Q: The target is an isochorismatase family protein from Micromonosporaceae.

Target sequence: MTAIDYDTRTEALFVSDLQRSEEPTPELIRAAVTETVDRLGERGCAALVAQEFGEHPDCAMTRMQWARHAILEAFRPE

Starting nanobody, numbered sequentially: EVQLVESGGRLVRTGGSLRLSCAASGFTFGIDYMGWFRQAPGKEREVVAAIVVSRGVTWHADFVKGRFTISRDNAKNTVYLQMNSLKPEDTAVYYCAAFDFRSSSPNGPILYWGQGTQVTVSS

Structure prediction before any mutation:
């Protein structure tokens, strides 16, 4: 798997089945990102994010804030 | 700040075609998701189509698939909705929306809406 950029990782987590309330580990987040990108592709993830922002904008904004933070933590360089 | 201006809505006959335009202006850095929505009287607003502008990724709702196509202008922050085979049930105010979730601000994502353009399809 080639390197996946920050935006694609964030979108993949956003559309995955993981929930903030489950407090997923960095390892689980990384696995969900890989699985979701493999299943939907980068384009599929982006399209589903756009759909969710259209249908449930307030919920989507909250979820995106969580996803952005979670990706920063799960994919920190080190 | 971003401003969205829709144009192109008008009265057309059933079976006709129409192209809506949405021009984004202002500070558009971080705007990558744009979409078309519609709201008929007494109904909830519903998403019609969406595009990820930088990557050219599009999505269309099932009820318009094969009839409507979202696209973008190569040179500008303008998106279009090509509407073919129009039906009376397509009558609605059509809204453009844009999402800025890459803001460097700690406030997070921002959602912009246009004023809407009326599409009326007569029998």
């Amino acid at each position: 798997m080639t390197a996946i950029d920050y935006d694609t990782r964030t979108e993949a987590l956003f559309v995955s089945d993981l929930q903030r309330s489950e407090e997923p580990t960095p390892e689980l987040i990384r696995a969900a990102v890989t699985e979701t990108v493999d299943r939907l592709g980068e384009r599929g993830c982006a399209a589903l994010v756009a759909q969710e922002f259209g249908e449930h904008p307030d919920c989507a904004m909250t979820r995106m804030q969580w996803a952005r933070h979670a990706i920063l933590e799960a994919f920190r360089p080190e | 700040e971003v401003q969205l201006v829709e144009s192109g809505g008008r009265l057309v006959r059933t079976g006709g075609s129409l192209r809506l335009s949405c021009a984004a202006s202002g500070f558009t850095f971080g705007i990558d998701y744009m979409g078309w929505f519609r709201q008929a009287p007494g109904k909830e607003r519903e998403v019609v189509a969406a595009i990820v502008v930088s990557r050219g990724v599009t999505w269309h709702a099932d009820f318009v698939k094969g009839r409507f196509t979202i696209s973008r202008d190569n040179a500008k922050n303008t998106v279009y909705l090509q509407m073919n085979s129009l039906k009376p049930e397509d009558t609605a105010v059509y809204y453009c929306a844009a999402f800025d979730f890459r803001s460097s601000s700690p406030n997070g994502p921002i959602l912009y809406w246009g004023q809407g353009t009326q599409v009326t399809v007569s029998s």

A: All structures and binding effects described here are predictions, not measurements.

Q: What does Ser103Arg do in the binder's CDR3?

A: Ser103 has no stable target contact. The mutation is computed to be neutral, so the starting design remains the incumbent. Arginine packs against target Tyr6, forms a salt bridge with Asp7 and makes a backbone hydrogen bond to Arg68. Immobilizing a long, flexible side chain may offset those gains.

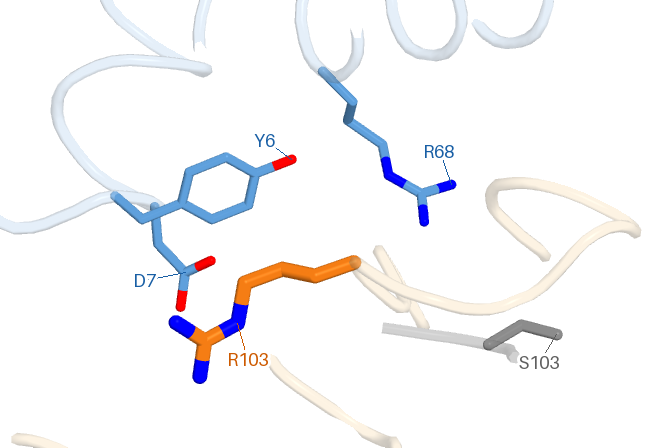
Ser103Arg near target Tyr6, Asp7 and Arg68, with the old binder overlaid on the new pose, the old side chain gray, the new one orange and target residues blue. Throughout, dashed lines are the polar contacts of just the one model drawn; the description keeps to bonds found in a majority of the models.

Q: What about Ile110Asn, in the same loop?

A: Ile110 also lacks a lasting contact, and the computed effect is again neutral. Asparagine only grazes target Met61, while binder Phe101 gains packing there. Position 110 seems peripheral.

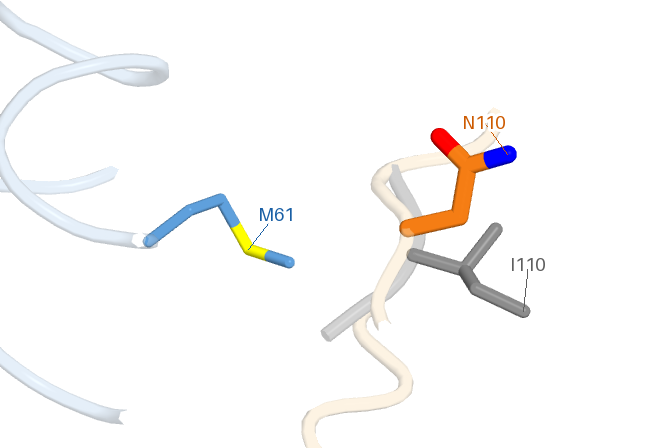
Ile110Asn beside target Met61.

Q: And Asn107Ser?

A: Binder Asn107 just brushes target Gln65. Shortening it is computed to make no real difference, and the incumbent stays. Serine finds no steady partner, but there is probably little to lose.

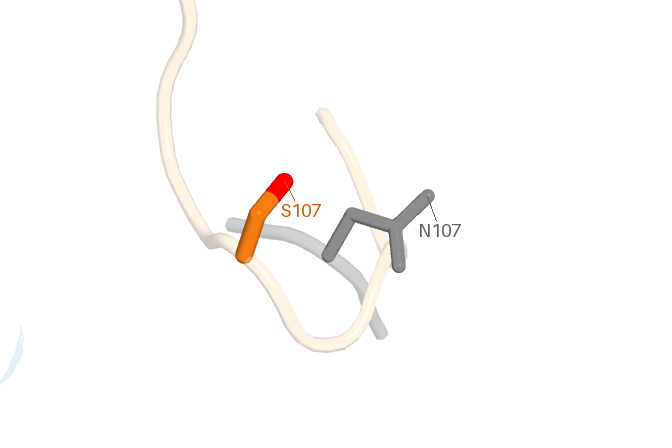
Asn107Ser, with the old binder overlaid on the new pose and no target residue close enough to draw.

Q: How do Val52Trp in CDR2 and Gly108Arg in CDR3 fare together?

A: Val52 lightly touches target Ala46, and Gly108 skims target Gln65. The pair is computed to be unfavorable and is dropped. No reliable pose emerges. Either larger side chain might crowd the target's helices, but their effects cannot be separated.

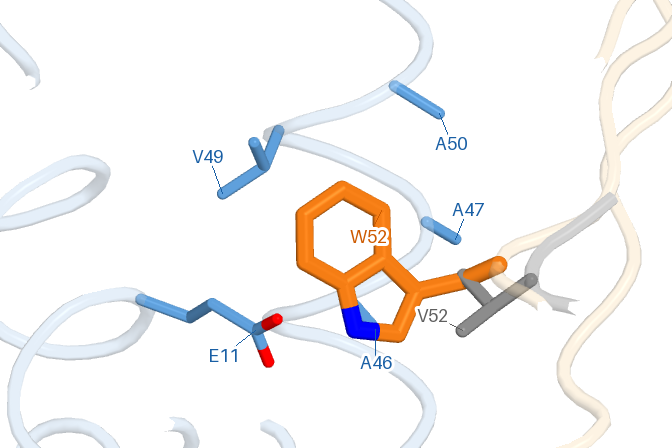
Val52Trp overlaid on the earlier pose, near target Glu11, Ala46, Ala47, Val49 and Ala50.

Q: What happens with Phe101Leu in CDR3?

A: Phe101 rests against target Met64, and its backbone hydrogen-bonds to Arg68. The swap is computed to be neutral, so phenylalanine stays. Leucine keeps the backbone bond and packs against target Phe53, while binder Arg55 gains a salt bridge to target Glu42. This looks like an even trade of contacts.

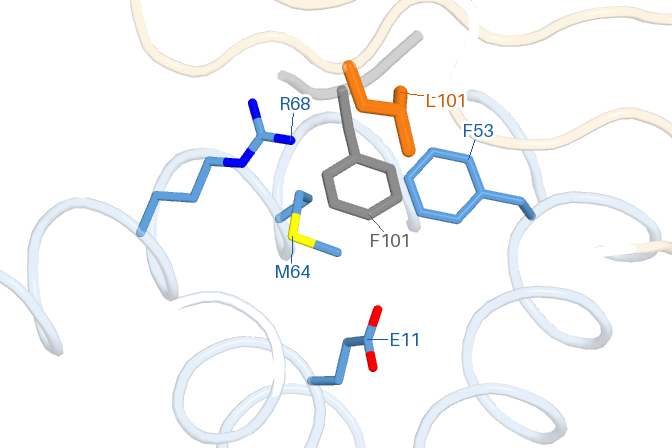
Phe101Leu among target Glu11, Phe53, Met64 and Arg68.

Q: And Pro109Tyr, further along that loop?

A: Pro109 lies against target Met61 and Gln65. With a neutral computed result, the incumbent stands. Tyrosine retains the Met61 contact, and the pose shifts: binder Tyr33 reaches target Phe53 and Met64, and binder Ser54 hydrogen-bonds to target Asp7. The ring is apparently accommodated without net benefit.

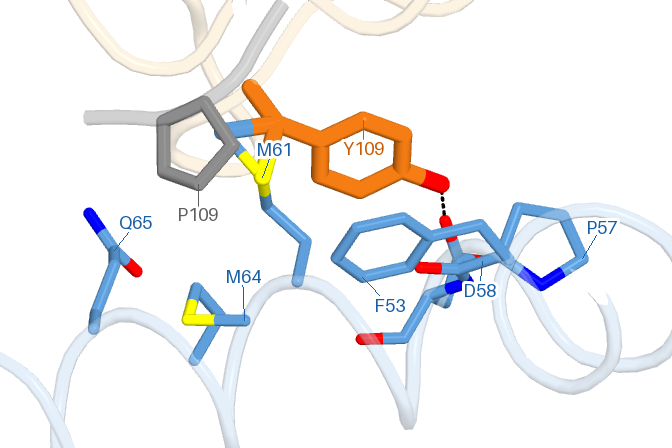
Pro109Tyr near target Phe53, Met61, Met64 and Gln65.

Q: What does Asp32Arg do in CDR1?

A: Asp32 has no persistent target partner. Reversing its charge is computed to be favorable, and this design becomes the incumbent. Arginine forms a salt bridge with target Asp7, although it sits near the like-charged target Arg68. The pose shifts, bringing binder Tyr33 against target Phe53 and Met64, and framework Val47 against target Gly54. The gain may come from the bridge or from removing a negative charge near an acidic patch.

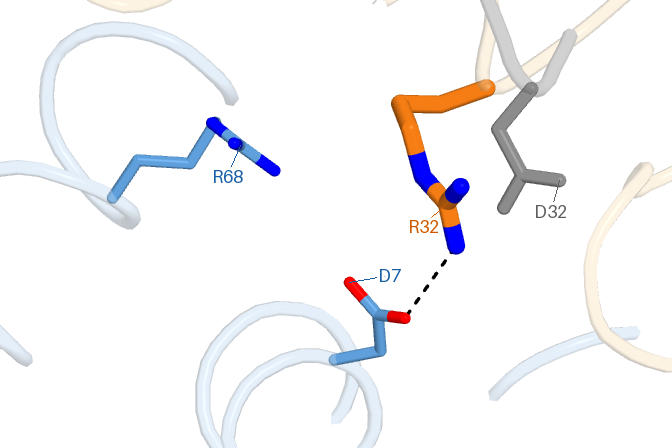
Asp32Arg near target Asp7 and Arg68, with the old binder overlaid on the new pose.

Q: How does Pro109Gly fare?

A: Binder Pro109 still packs against target Met61 and Gln65. Glycine is computed to be favorable and is carried forward with Arg32. Its backbone hydrogen-bonds to Gln65. Binder Tyr33 gains packing against target Glu11, while binder Leu111 loses it against Met61. Since tyrosine gives no gain in the starting design, glycine's small size or backbone freedom may matter more than simply removing proline.

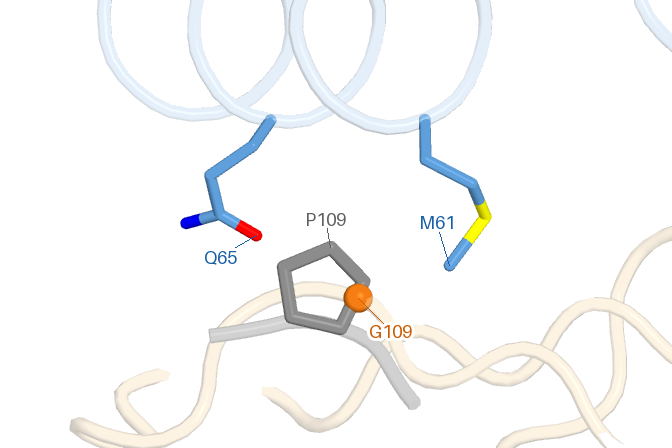
Pro109Gly beside target Met61 and Gln65.

Q: What about Tyr33Val in CDR1, combined with Asn107Ser?

A: Tyr33 hydrogen-bonds to target Glu11 and packs against Glu11, Val49, Phe53 and Met64, while binder Asn107 now has no stable contact. Together the mutations are computed to be favorable, giving a new incumbent. Valine keeps only the Phe53 contact, and serine grazes target Gln65.

Binder Arg32, Val52 and Ser54 gain packing against target Arg68, Val49 and Asp7, respectively. Binder Phe37, Ala50 and Val52 lose it against target Gly54, Ala50 and Ala46. A smaller residue at 33 may let its neighbors settle differently. Asn107Ser's earlier neutrality points toward valine, though that comparison uses another background.

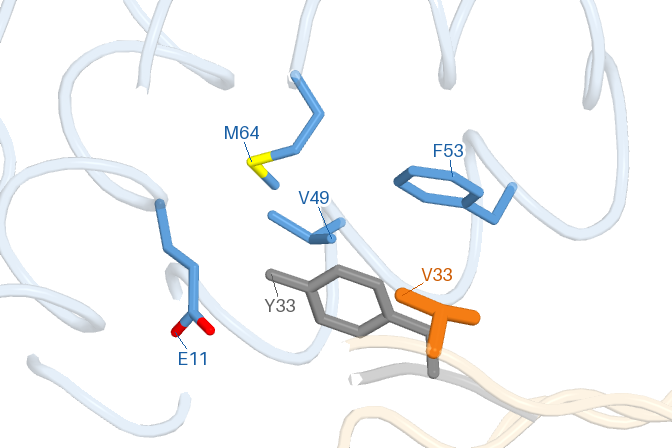
Tyr33Val among target Glu11, Val49, Phe53 and Met64.

Q: What does Phe99Ile do in CDR3?

A: Phe99 sits against target Phe53, Pro57 and Met61. Replacing it is computed to be strongly unfavorable, so it stays. Isoleucine touches Phe53, Ala60 and Met61 but misses Pro57. Binder Phe37, Ala50 and Val52 regain contacts, while Arg32, Trp59 and Phe101 lose some. This hydrophobic patch probably suits a broad, flat ring better than a branched chain.

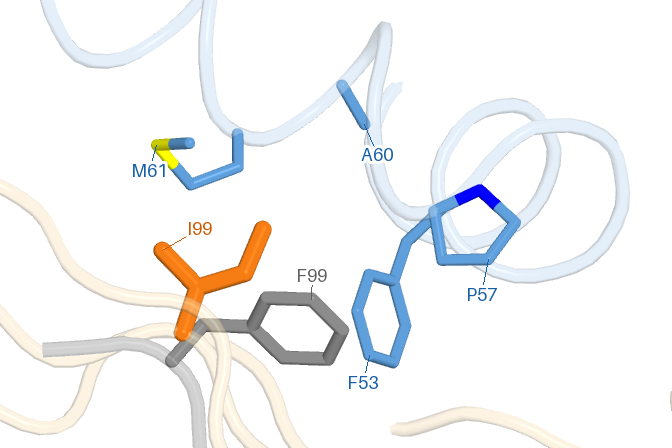
Phe99Ile against target Phe53, Pro57, Ala60 and Met61.

Q: And Ser54Lys in CDR2?

A: Ser54 packs against target Asp7 and hydrogen-bonds to Glu11. The computed effect is unfavorable, and serine is kept. Lysine forms salt bridges with target Asp5 and Asp7, and binder Arg55 pairs with Glu11. However, the serine's hydrogen bond disappears, as do backbone bonds from binder Ser103 and Ser105 to target Gln65. The added charge pairs may not repay that disturbed fit.

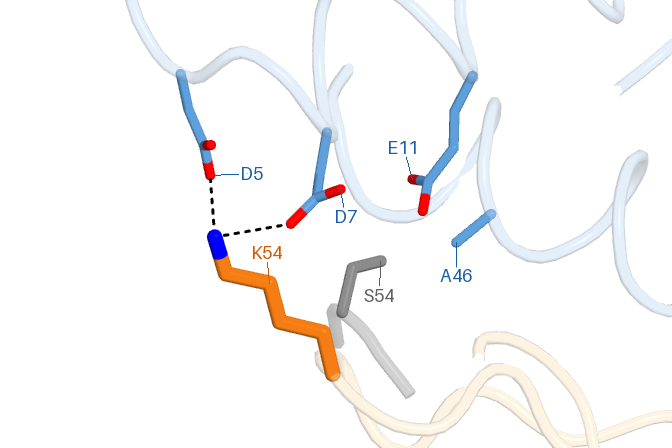
Ser54Lys near target Asp5, Asp7, Glu11 and Ala46.

Q: What happens with Arg32Gln?

A: Binder Arg32 pairs with target Asp7 and leans against Arg68. Glutamine is computed to be neutral, leaving the incumbent in place. It hydrogen-bonds to target Thr10, Glu11 and Arg68 and packs against Met64. A positive charge therefore seems optional, and the earlier gain may reflect replacing aspartate with a longer, nonacidic polar residue.

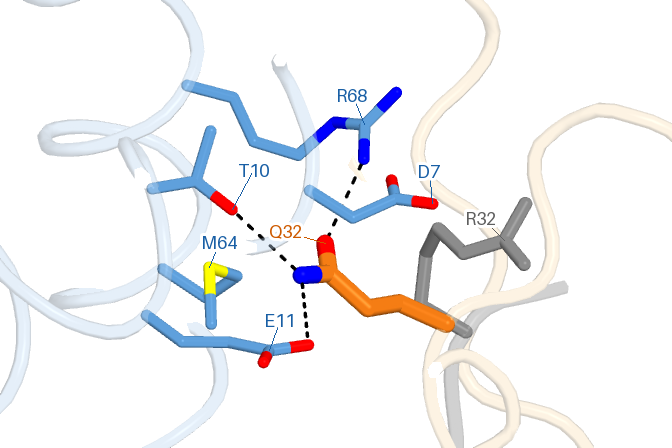
Arg32Gln among target Asp7, Thr10, Glu11, Met64 and Arg68.

Q: How about Arg55Ser in CDR2?

A: Arg55 forms salt bridges with target Asp5 and Glu42, hydrogen-bonds to Thr8, packs against Glu42 and Ala46, and makes a backbone hydrogen bond to Arg43. The mutation is computed to be unfavorable and is discarded. Serine merely brushes Arg43 and Ala46. It is probably too short to reach the acidic residues and has no charge to attract them, despite added packing by binder Val52 and Val57.

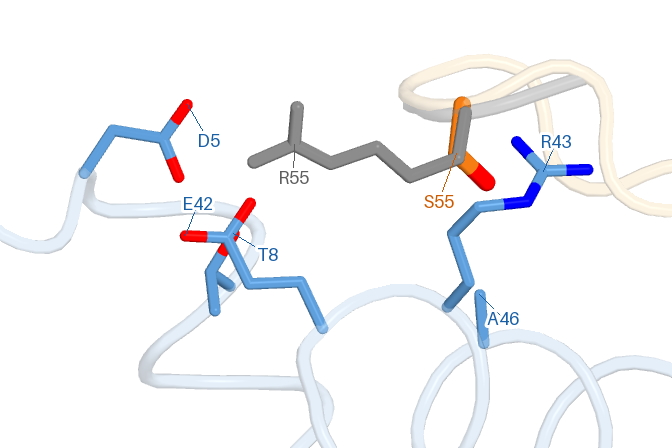
Arg55Ser near target Asp5, Thr8, Glu42, Arg43 and Ala46.

Q: What do Phe101Leu and Ser104Gly do together in CDR3?

A: Phe101 now contacts target Phe53, Met61, Met64, Gln65 and Arg68, and the backbone of Ser104 hydrogen-bonds to target His69. This design is computed to be strongly unfavorable, so the incumbent holds. Leucine gains a backbone bond to Arg68 but loses Met61 and Gln65, while glycine loses His69. A backbone bond to Gln65 also moves from binder Ser103 to Gly108. Reduced packing and a looser loop could both contribute. Leucine's earlier neutrality does not clear it, because Phe101 is more extensively engaged here.

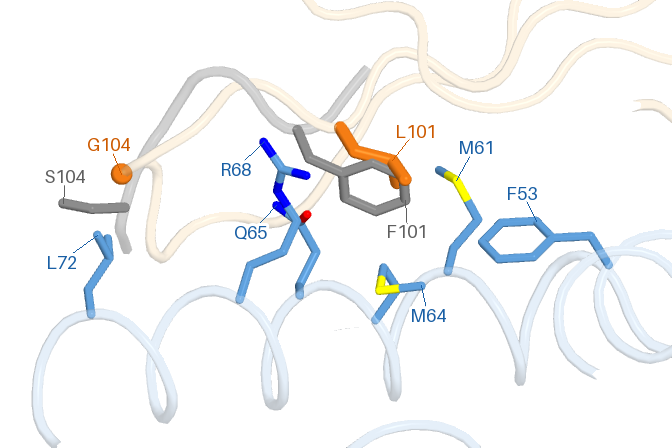
Phe101Leu and Ser104Gly near target Phe53, Met61, Met64, Gln65 and Arg68.

Q: And Arg55Trp with Trp59Leu, both in CDR2?

A: Arg55 holds its network around target Asp5 and Glu42, while Trp59 lies across target Ala50, Gln51, Gly54 and Glu55. Computed to be strongly unfavorable, the pair is rejected. The binder cannot be placed reliably, so its new contacts are unknown. Losing the charge at 55, the broad ring at 59, or both could be responsible.

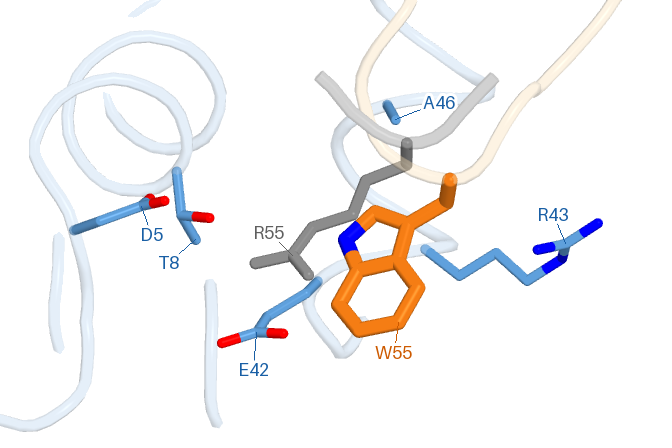
Arg55Trp overlaid on the earlier pose, near target Asp5, Thr8, Glu42, Arg43 and Ala46.

Q: What about the reversion Ser107Asn?

A: Binder Ser107 only skims target Gln65. Restoring asparagine is computed to be neutral, and serine stays. Asparagine makes just a glancing contact with target Thr62. Because the design does about as well with either residue, the earlier paired gain can be attributed mainly to Tyr33Val.

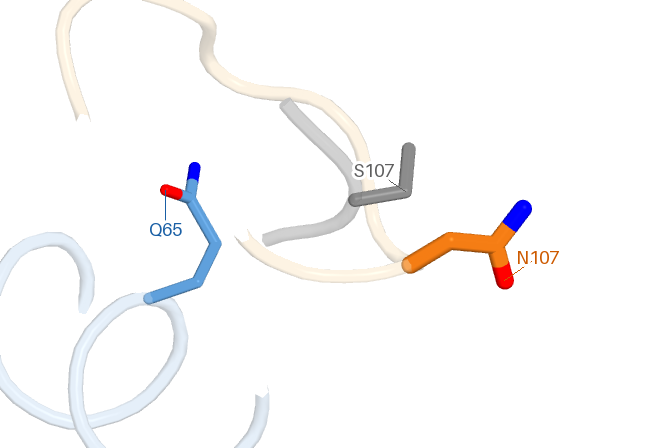
Ser107Asn beside target Gln65.

Q: What does Ser103Asp do?

A: The backbone of binder Ser103 now hydrogen-bonds to target Gln65. The change is computed to be neutral and is not adopted. Aspartate scarcely touches Gln65, which suggests that this particular bond is dispensable.

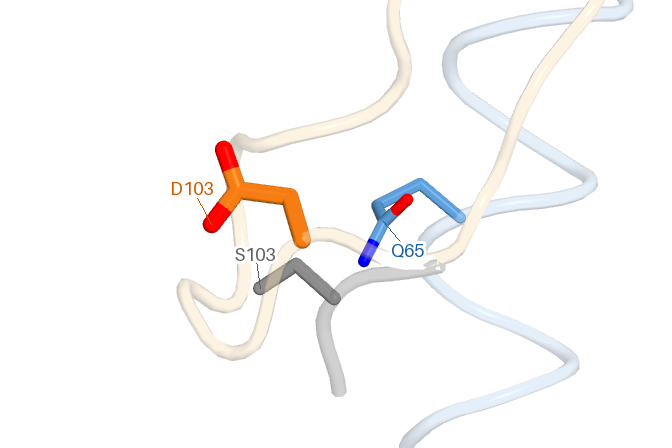
Ser103Asp beside target Gln65.

Q: Which design is best overall?

A: It is the incumbent carrying Asp32Arg, Tyr33Val, Asn107Ser and Pro109Gly. It is computed to be far more favorable than the start, with a confidently predicted interface.

Final sequence: EVQLVESGGRLVRTGGSLRLSCAASGFTFGIRVMGWFRQAPGKEREVVAAIVVSRGVTWHADFVKGRFTISRDNAKNTVYLQMNSLKPEDTAVYYCAAFDFRSSSPSGGILYWGQGTQVTVSS

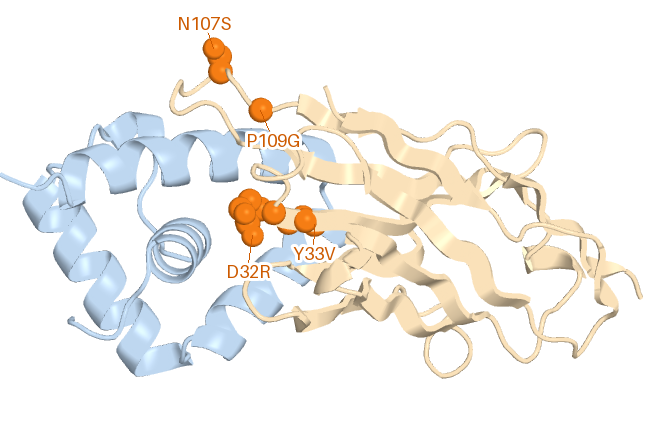
The final complex, with the target pale blue, the binder pale orange and side chains that differ from the start as orange spheres.

Q: What does this target want from a binder?

A: The predictions favor hydrophobic cover over the target's helical surface around Phe53, Pro57, Met61 and Met64. The clearest case is an aromatic ring at binder position 99. Binder Phe101 and the neighboring patch's Trp59 also look worth keeping, though that evidence comes from paired mutations.

On the target's acidic side, they favor binder Arg55 reaching target Asp5 and Glu42, and a small hydrogen-bonding serine at binder position 54 beside target Glu11. Elsewhere in the binder, they prefer arginine or glutamine at 32, compact valine at 33 and glycine at 109, with the CDR3 backbone lying along target Gln65 and His69. Binder positions 103, 107 and 110 tolerate the substitutions tried.

They argue against aspartate at 32, lysine at 54, serine at 55, isoleucine at 99, and enlarging 52 and 108 together. Added salt bridges do not by themselves improve predicted binding; the fit of the surrounding loops appears to matter as much.